# Side-chain swaps in a nanobody against a DUF7344 protein

Our target is a DUF7344 domain-containing protein from unclassified Halobacteriales.

Here is its sequence: MVDSPGDSEPDEIANAVFRALSNTERRYVLYYLRARRAVDVDELATVVAGWLGARESDQGIVDPEDRKRVRIRLYHDHLPRLADEGFVRYDRERVEVELEPVPETLDTVLDLSLQHERDATVGYDPGPNAGR

And here is the starting nanobody, numbered sequentially along the chain: EVQLQASGGGLVQAGGSLRLSCAASRSIDIFIDQGWYRQAPGKQRELVASINLFGTITYPDSVKGRFAISRDNAENTVYLQMNSLKPEDTAVYYCNTYLPPRGEFWGQGTQVTVSS

Folding the sequences together gives this model.
């Protein structure tokens, strides 16, 4: 081993950050957790489904079935994956999730990613149906 | 759909203060960006203050130190406190919010006029 394990390897940190952020729902999870630090999973599912719903529904109301599907993906995919990377602590008994102390790299990328959500998604919105 | 109601504008003498309010039709704690913009006749609309989901606040140099943005989540309202007003602050002020992935929403304007 050439280097001390005292510092995290830059490639390992970058890869973990990109894995976490490669999915829209995981980005939304991390945004909300950074703002709130710790939430129950039902609240998290409601927020994520609400943000996703602007894509799918002209009404803008969170469909209970959409929230349920998001909750399932949080339980079985996103939260375990984020926990495996060390970014969240997921308490299955209390049904709560908390943001762990994260690398400065993740904090910086989250700041940039949040700014880009407005730019990227505004340019995508299919304007033909906006006034309906 | 998010509806925003801007209010609090009016006529004030230079050096005075006003507080603008932007009431939202739904909870504001989920908006990833909220802000105030202004537009004077013949000019481009410009940012005056913004606050994002993480609580990061941005002001342009022209108002820094004189204006303050704040939120009241219980009242679903964003405020702009404007102090030490100058005639060049005269404009129509608009509040704006963004809810991903597509939800950019604007309030109606409120006129602020600062007399010499």
């Amino acid at each position: 081993m050439v280097d001390s394990p005292g510092d995290s390897e830059p490639d390992e940190i970058a890869n973990a950050v990109f894995r976490a952020l490669s999915n829209t729902e995981r980005r939304y999870v991390l945004y909300y957790l950074r703002a709130r630090r710790a939430v129950d999973v039902d609240e998290l599912a409601t927020v994520v489904a609400g943000w996703l719903g602007a894509r799918e529904s002209d009404q803008g109301i969170v469909d209970p079935e959409d929230r349920k599907r998001v909750r399932i993906r949080l339980y079985h995919d996103h939260l375990p994956r984020l926990a495996d990377e060390g970014f969240v602590r997921y308490d299955r008994e209390r049904v709560e999730v908390e943001l762990e102390p994260v690398p400065e790299t993740l904090d910086t990328v989250l700041d940039l990613s949040l700014q880009h959500e407005r730019d990227a998604t505004v340019g995508y919105d299919p304007g033909p149906n906006a006034g309906r | 759909e998010v509806q925003l109601q801007a209010s609090g504008g009016g006529l004030v003498q230079a050096g005075g203060s006003l507080r603008l309010s932007c009431a939202a039709s739904r909870s504001i704690d989920i908006f990833i960006d909220q802000g105030w913009y202004r537009q004077a006749p013949g000019k481009q609309r410009e940012l005056v203050a913004s606050i994002n989901l993480f609580g990061t606040i941005t002001y342009p140099d022209s108002v820094k130190g004189r204006f303050a943005i704040s939120r009241d989540n219980a009242e679903n309202t964003v405020y702009l406190q404007m102090n030490s007003l100058k005639p060049e602050d005269t404009a129509v002020y608009y509040c704006n919010t963004y809810l991903p992935p597509r939800g950019e929403f604007w309030g109606q304007g409120t006129q602020v006029t600062v007399s010499s």

Every structure and outcome we discuss is a model's prediction, and none comes from an experiment.

## F54Y

We begin with F54Y, in the binder's CDR2, and it is predicted to impair binding severely. Phe54 rests against Tyr31, Arg34, Leu110 and Leu114 on the target's helices. With tyrosine there, the model cannot place the nanobody reliably. The only addition is a hydroxyl, so we might infer that this largely nonpolar site lacks either room or a hydrogen-bond partner for it. The starting design remains the parent, our best design so far.

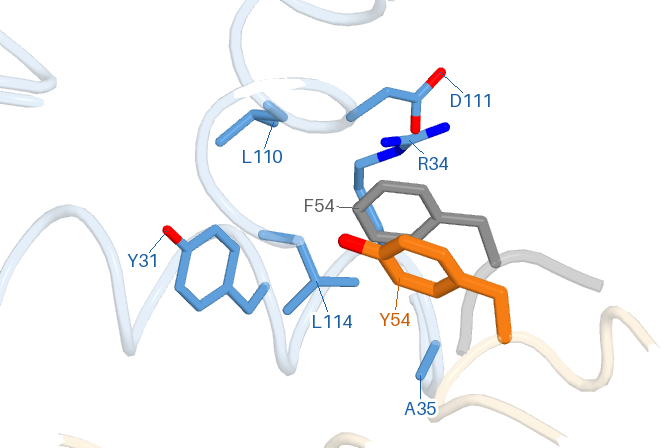
F54Y, with the old side chain in gray, the new one in orange, and target residues including Tyr31, Arg34, Leu110 and Leu114 in blue. The close-ups each come from a single predicted structure, whose polar contacts are dashed; some don't hold up in repeat predictions, and the text doesn't count them.

## I30V

Next comes I30V, in CDR1, and this variant is far superior by the score. The binder's Ile30 makes a backbone hydrogen bond to target Trp51. Valine keeps that bond and also packs against target Val47.

The pose shifts too, bringing binder Asp33 against target Arg118, binder Pro101 against target Gly53, and binder Glu104 against target Val122. The benefit may therefore come from how the whole nanobody settles, as well as from valine's own contact. This variant becomes the parent.

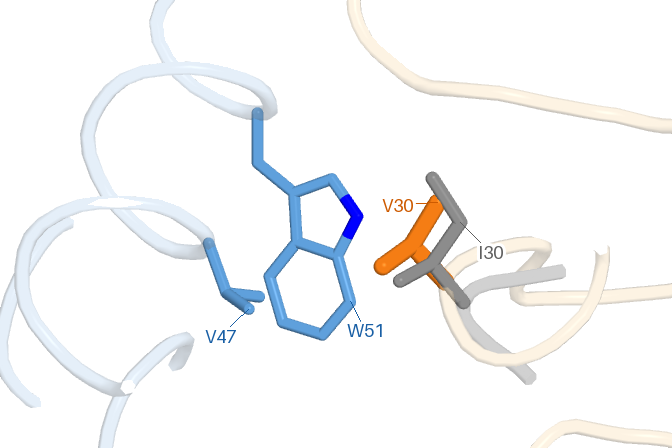
I30V beside target Val47 and Trp51.

## F54Y on the Val30 parent

Now we see F54Y with Val30 in place, and it is far inferior to the parent by the score. Binder Phe54 still lies against target Tyr31, Arg34, Leu110 and Leu114, and tyrosine again leaves us without a trustworthy pose. The shift has apparently made this site no more welcoming to a hydroxyl.

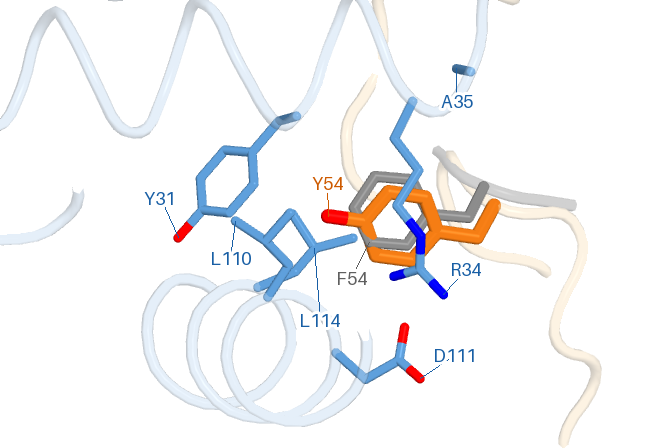
F54Y among target Tyr31, Arg34, Leu110 and Leu114.

## L53I

One position earlier in CDR2, L53I is predicted to impair binding greatly. The binder's Leu53 touches target Tyr31, Ala35, Trp51 and Leu114. Isoleucine keeps the other partners but loses Tyr31, and the pose moves. These side chains are isomers, with isoleucine branching closer to the backbone, so shape seems to matter here beyond hydrophobicity. We keep leucine.

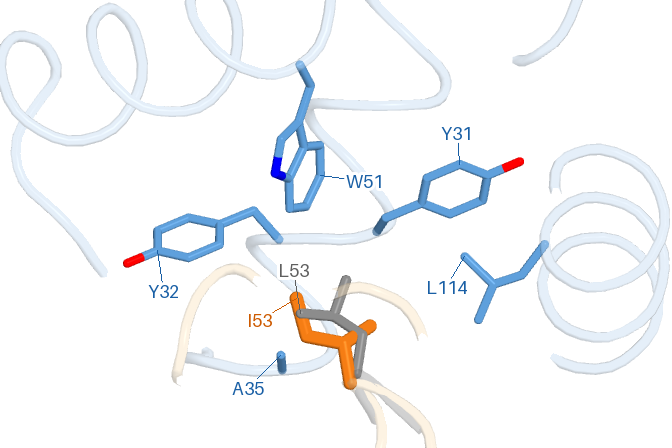
L53I with target Tyr31, Ala35, Trp51 and Leu114.

## I32Y

Back in CDR1, I32Y gives a variant that is far inferior by the score. In the parent, Ile32 nestles against the target's Trp51, Leu114 and Glu117. The variant has no dependable pose to inspect, but a large ring with a polar tip plausibly crowds a space that suits a compact aliphatic group.

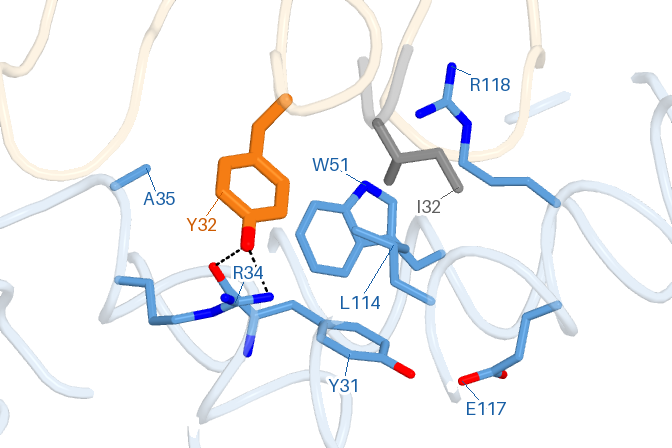
I32Y near target Trp51, Leu114, Glu117 and Arg118.

## G103S

Moving to CDR3, G103S is predicted to impair binding, though more moderately. Binder Gly103 only grazes target Thr121, and serine finds no lasting partner. The losses appear next door: binder Pro101 comes off target Leu52 and Gly53, and binder Glu104 comes off target Val122. Glycine may allow a backbone shape that positions its neighbors, and it stays in the parent.

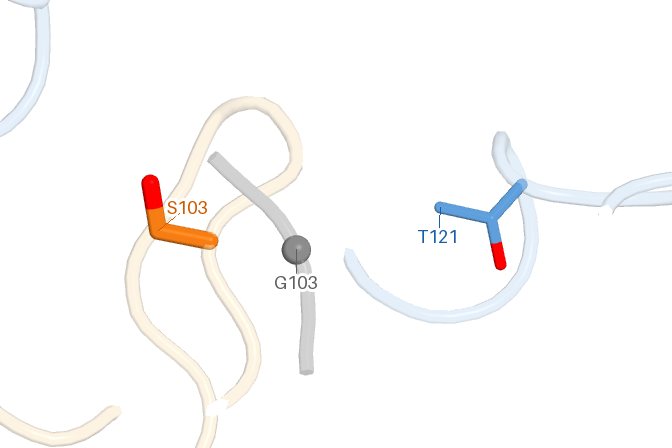
G103S and target Thr121.

## L53V

What about L53V? By the score, it is far inferior. Where the binder's leucine spans target Tyr31, Ala35, Trp51 and Leu114, valine yields no convincing placement. Like isoleucine, it branches near the backbone, and it is smaller as well. Both swaps suggest that this patch needs leucine's particular reach.

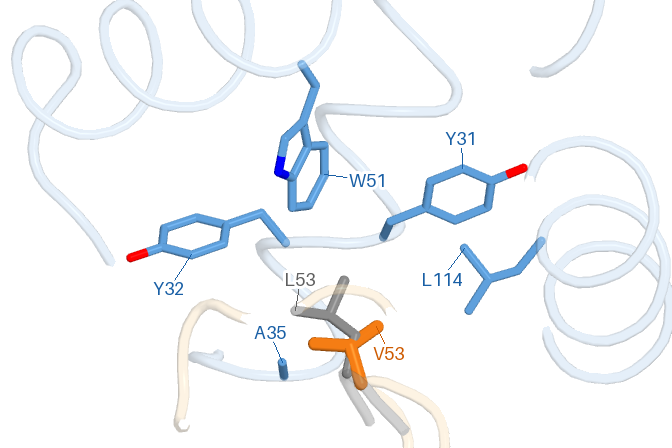
L53V amid target Tyr31, Ala35, Trp51 and Leu114.

## V30F

With V30F, in CDR1, predicted binding is essentially unchanged. Phenylalanine preserves valine's packing against target Val47 and its backbone hydrogen bond to target Trp51, and also reaches target Tyr32. That extra contact brings no clear advantage, so we carry Val30 forward. Notice that a large ring fits here, which means small size alone cannot explain why valine outdoes isoleucine.

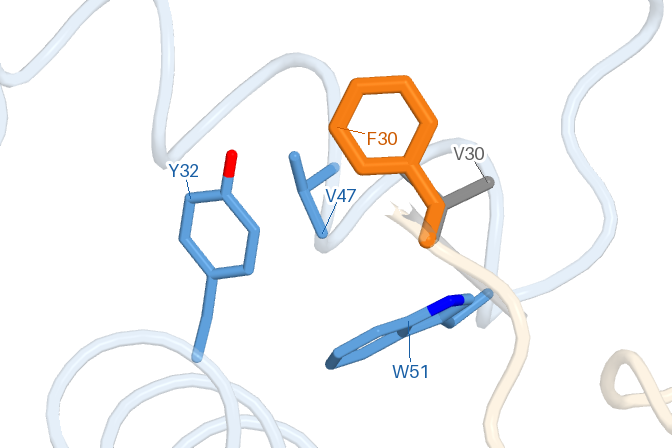
V30F alongside target Tyr32, Val47 and Trp51.

## E104Q

The CDR3 swap E104Q is predicted to impair binding sharply. The binder's Glu104 forms a salt bridge with target Arg118 and leans on target Val122. Glutamine has almost the same shape without the charge, and the model no longer settles on a reliable complex. The likely lesson is that the charge pairing matters, and glutamate stays.

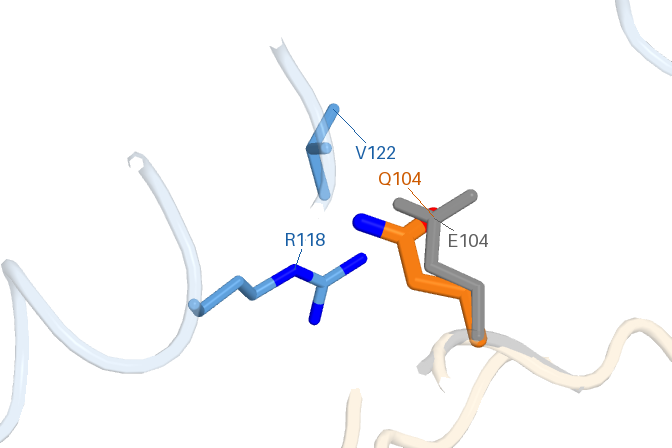
E104Q, with the variant laid onto the parent's pose, near target Arg118 and Val122.

## F54Q

We return to CDR2 for F54Q, which is far inferior by the score. Phenylalanine offers a broad, flat face to target Tyr31, Arg34, Leu110 and Leu114. With glutamine, the nanobody's position becomes uncertain. A flexible polar amide is presumably a poor substitute for that ring.

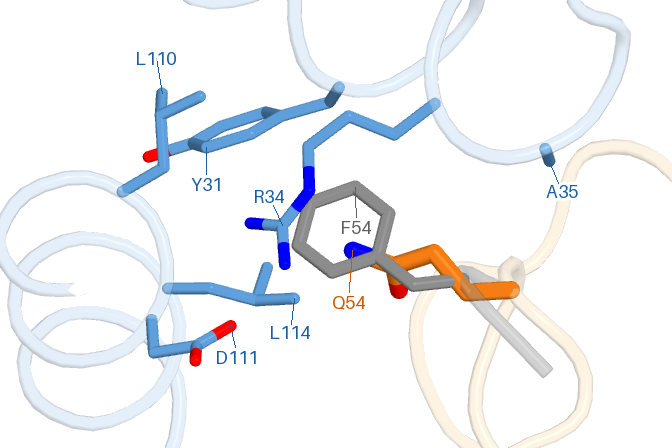
F54Q facing target Tyr31, Arg34, Leu110 and Leu114.

## N52Y

In the same loop, N52Y is predicted to impair binding by a wide margin. Binder Asn52 sits against target Leu114, and the tyrosine variant has no credible pose. The binder's Ile32, Leu53 and Phe54 all gather around that same leucine, so there may simply be no space for another ring.

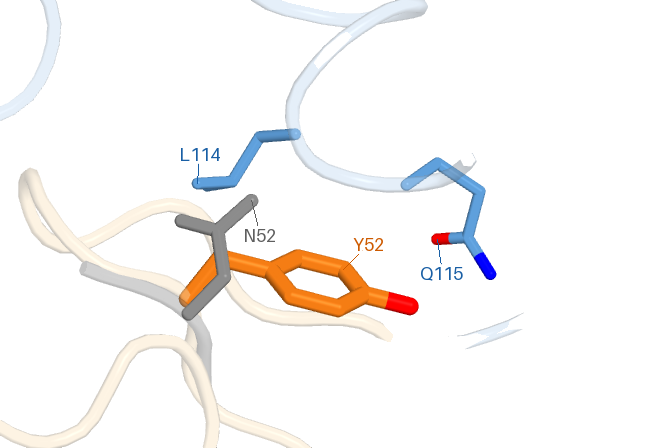
N52Y, superimposed on the parent's pose, beside target Leu114 and Gln115.

## F54S

The variant carrying F54S is far inferior to the parent by the score. Serine removes the ring that covers target Tyr31, Arg34, Leu110 and Leu114, and no well-defined complex emerges. Crowding is an unlikely explanation for so small a side chain. More probably, it leaves the nonpolar patch unfilled.

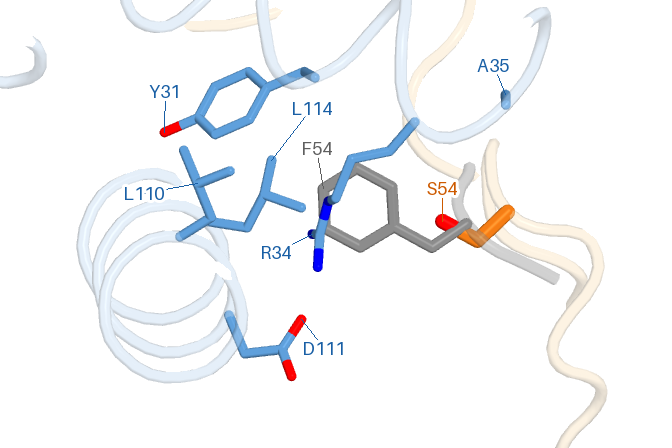
F54S with target Tyr31, Arg34, Leu110 and Leu114.

## R102E

R102E reverses a charge in CDR3, and it is predicted to impair binding heavily. The parent's Arg102 has no consistent target partner, while glutamate just brushes target Ala54. These contacts don't explain so large a drop. Longer-range electrostatics or loop shape might be involved, but that is conjecture. We retain arginine.

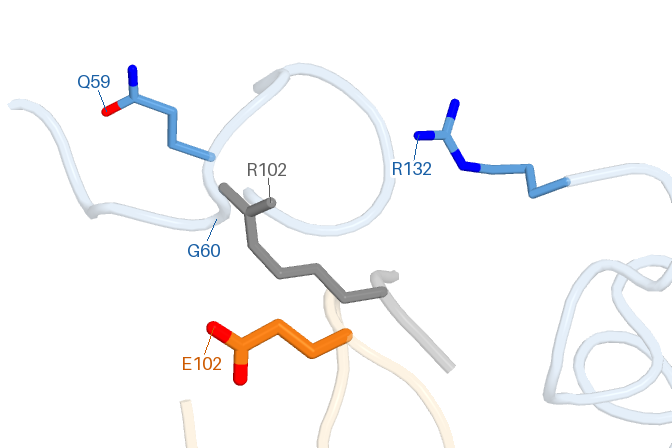
R102E shown with target Gln59, Gly60 and Arg132.

## F54I

Now take F54I, in CDR2: it is far inferior by the score. Isoleucine is hydrophobic, yet the parent's packing against target Tyr31, Arg34, Leu110 and Leu114 gives way to an unreliable pose. Taken with tyrosine, glutamine and serine, this suggests that the site prefers a flat aromatic ring without a polar tip.

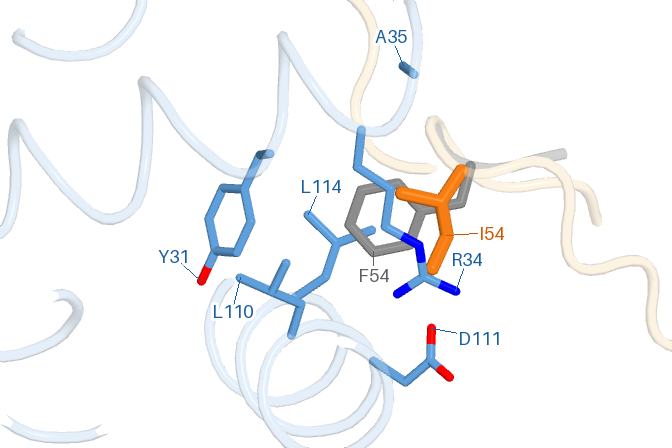
F54I, overlaid on the parent's pose, among target Tyr31, Arg34, Leu110 and Leu114.

## P101E

In CDR3, P101E is predicted to improve binding. Binder Pro101 contacts Leu52 and Gly53 of the target, and glutamate keeps only Leu52. Around it, binder Pro100 gains packing against target Tyr28, and binder Arg102 gains a hydrogen bond to the backbone of target Ala54, while binder Glu104 loses target Val122.

The new glutamate forms no salt bridge, so the benefit may come from releasing proline's constraint on the backbone and letting the neighbors adjust. We keep this swap.

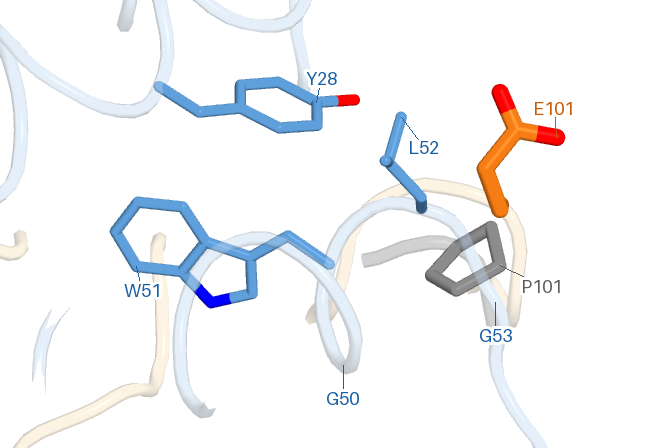
P101E near target Tyr28, Trp51, Leu52 and Gly53.

## I30V+P101E

The best design overall is I30V+P101E. It is far superior to the start by the score, and its interface is modelled with confidence.

Here is its sequence: EVQLQASGGGLVQAGGSLRLSCAASRSIDVFIDQGWYRQAPGKQRELVASINLFGTITYPDSVKGRFAISRDNAENTVYLQMNSLKPEDTAVYYCNTYLPERGEFWGQGTQVTVSS

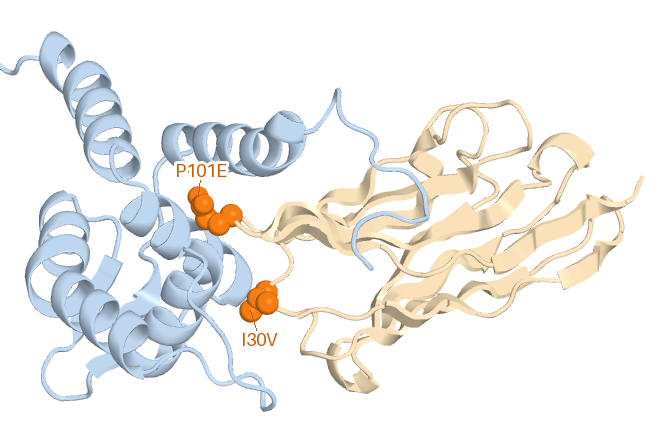
The whole final complex, with the target in pale blue, the binder in pale orange and the I30V+P101E side chains as orange spheres.

So what does this target want from a binder? The predictions favor a closely fitted nonpolar surface over its Tyr31, Trp51, Leu110 and Leu114. The binder supplies that with compact Ile32, leucine's reach at 53 and a plain phenyl ring at 54, with the small Asn52 alongside. Binder position 30 is more forgiving: valine and phenylalanine both pack against target Val47 and keep the backbone bond to target Trp51.

The predictions also favor acidic and polar partners around target Arg118. In the final model, binder Asp33 and Glu104 form salt bridges with it, and binder Tyr37 and Asn96 add hydrogen bonds, although only Glu104 is probed by a swap. In CDR3, the preferred combination is Glu101, Arg102 and Gly103, with that arginine joining binder Arg26 in pairing with Glu56 on a target loop.

What the predictions disfavor in the binder is tyrosine's bulk at 32 or 52, branching near the backbone at 53, any of the tested replacements for Phe54, a reversed charge at 102, serine at 103 and a neutralized charge at 104.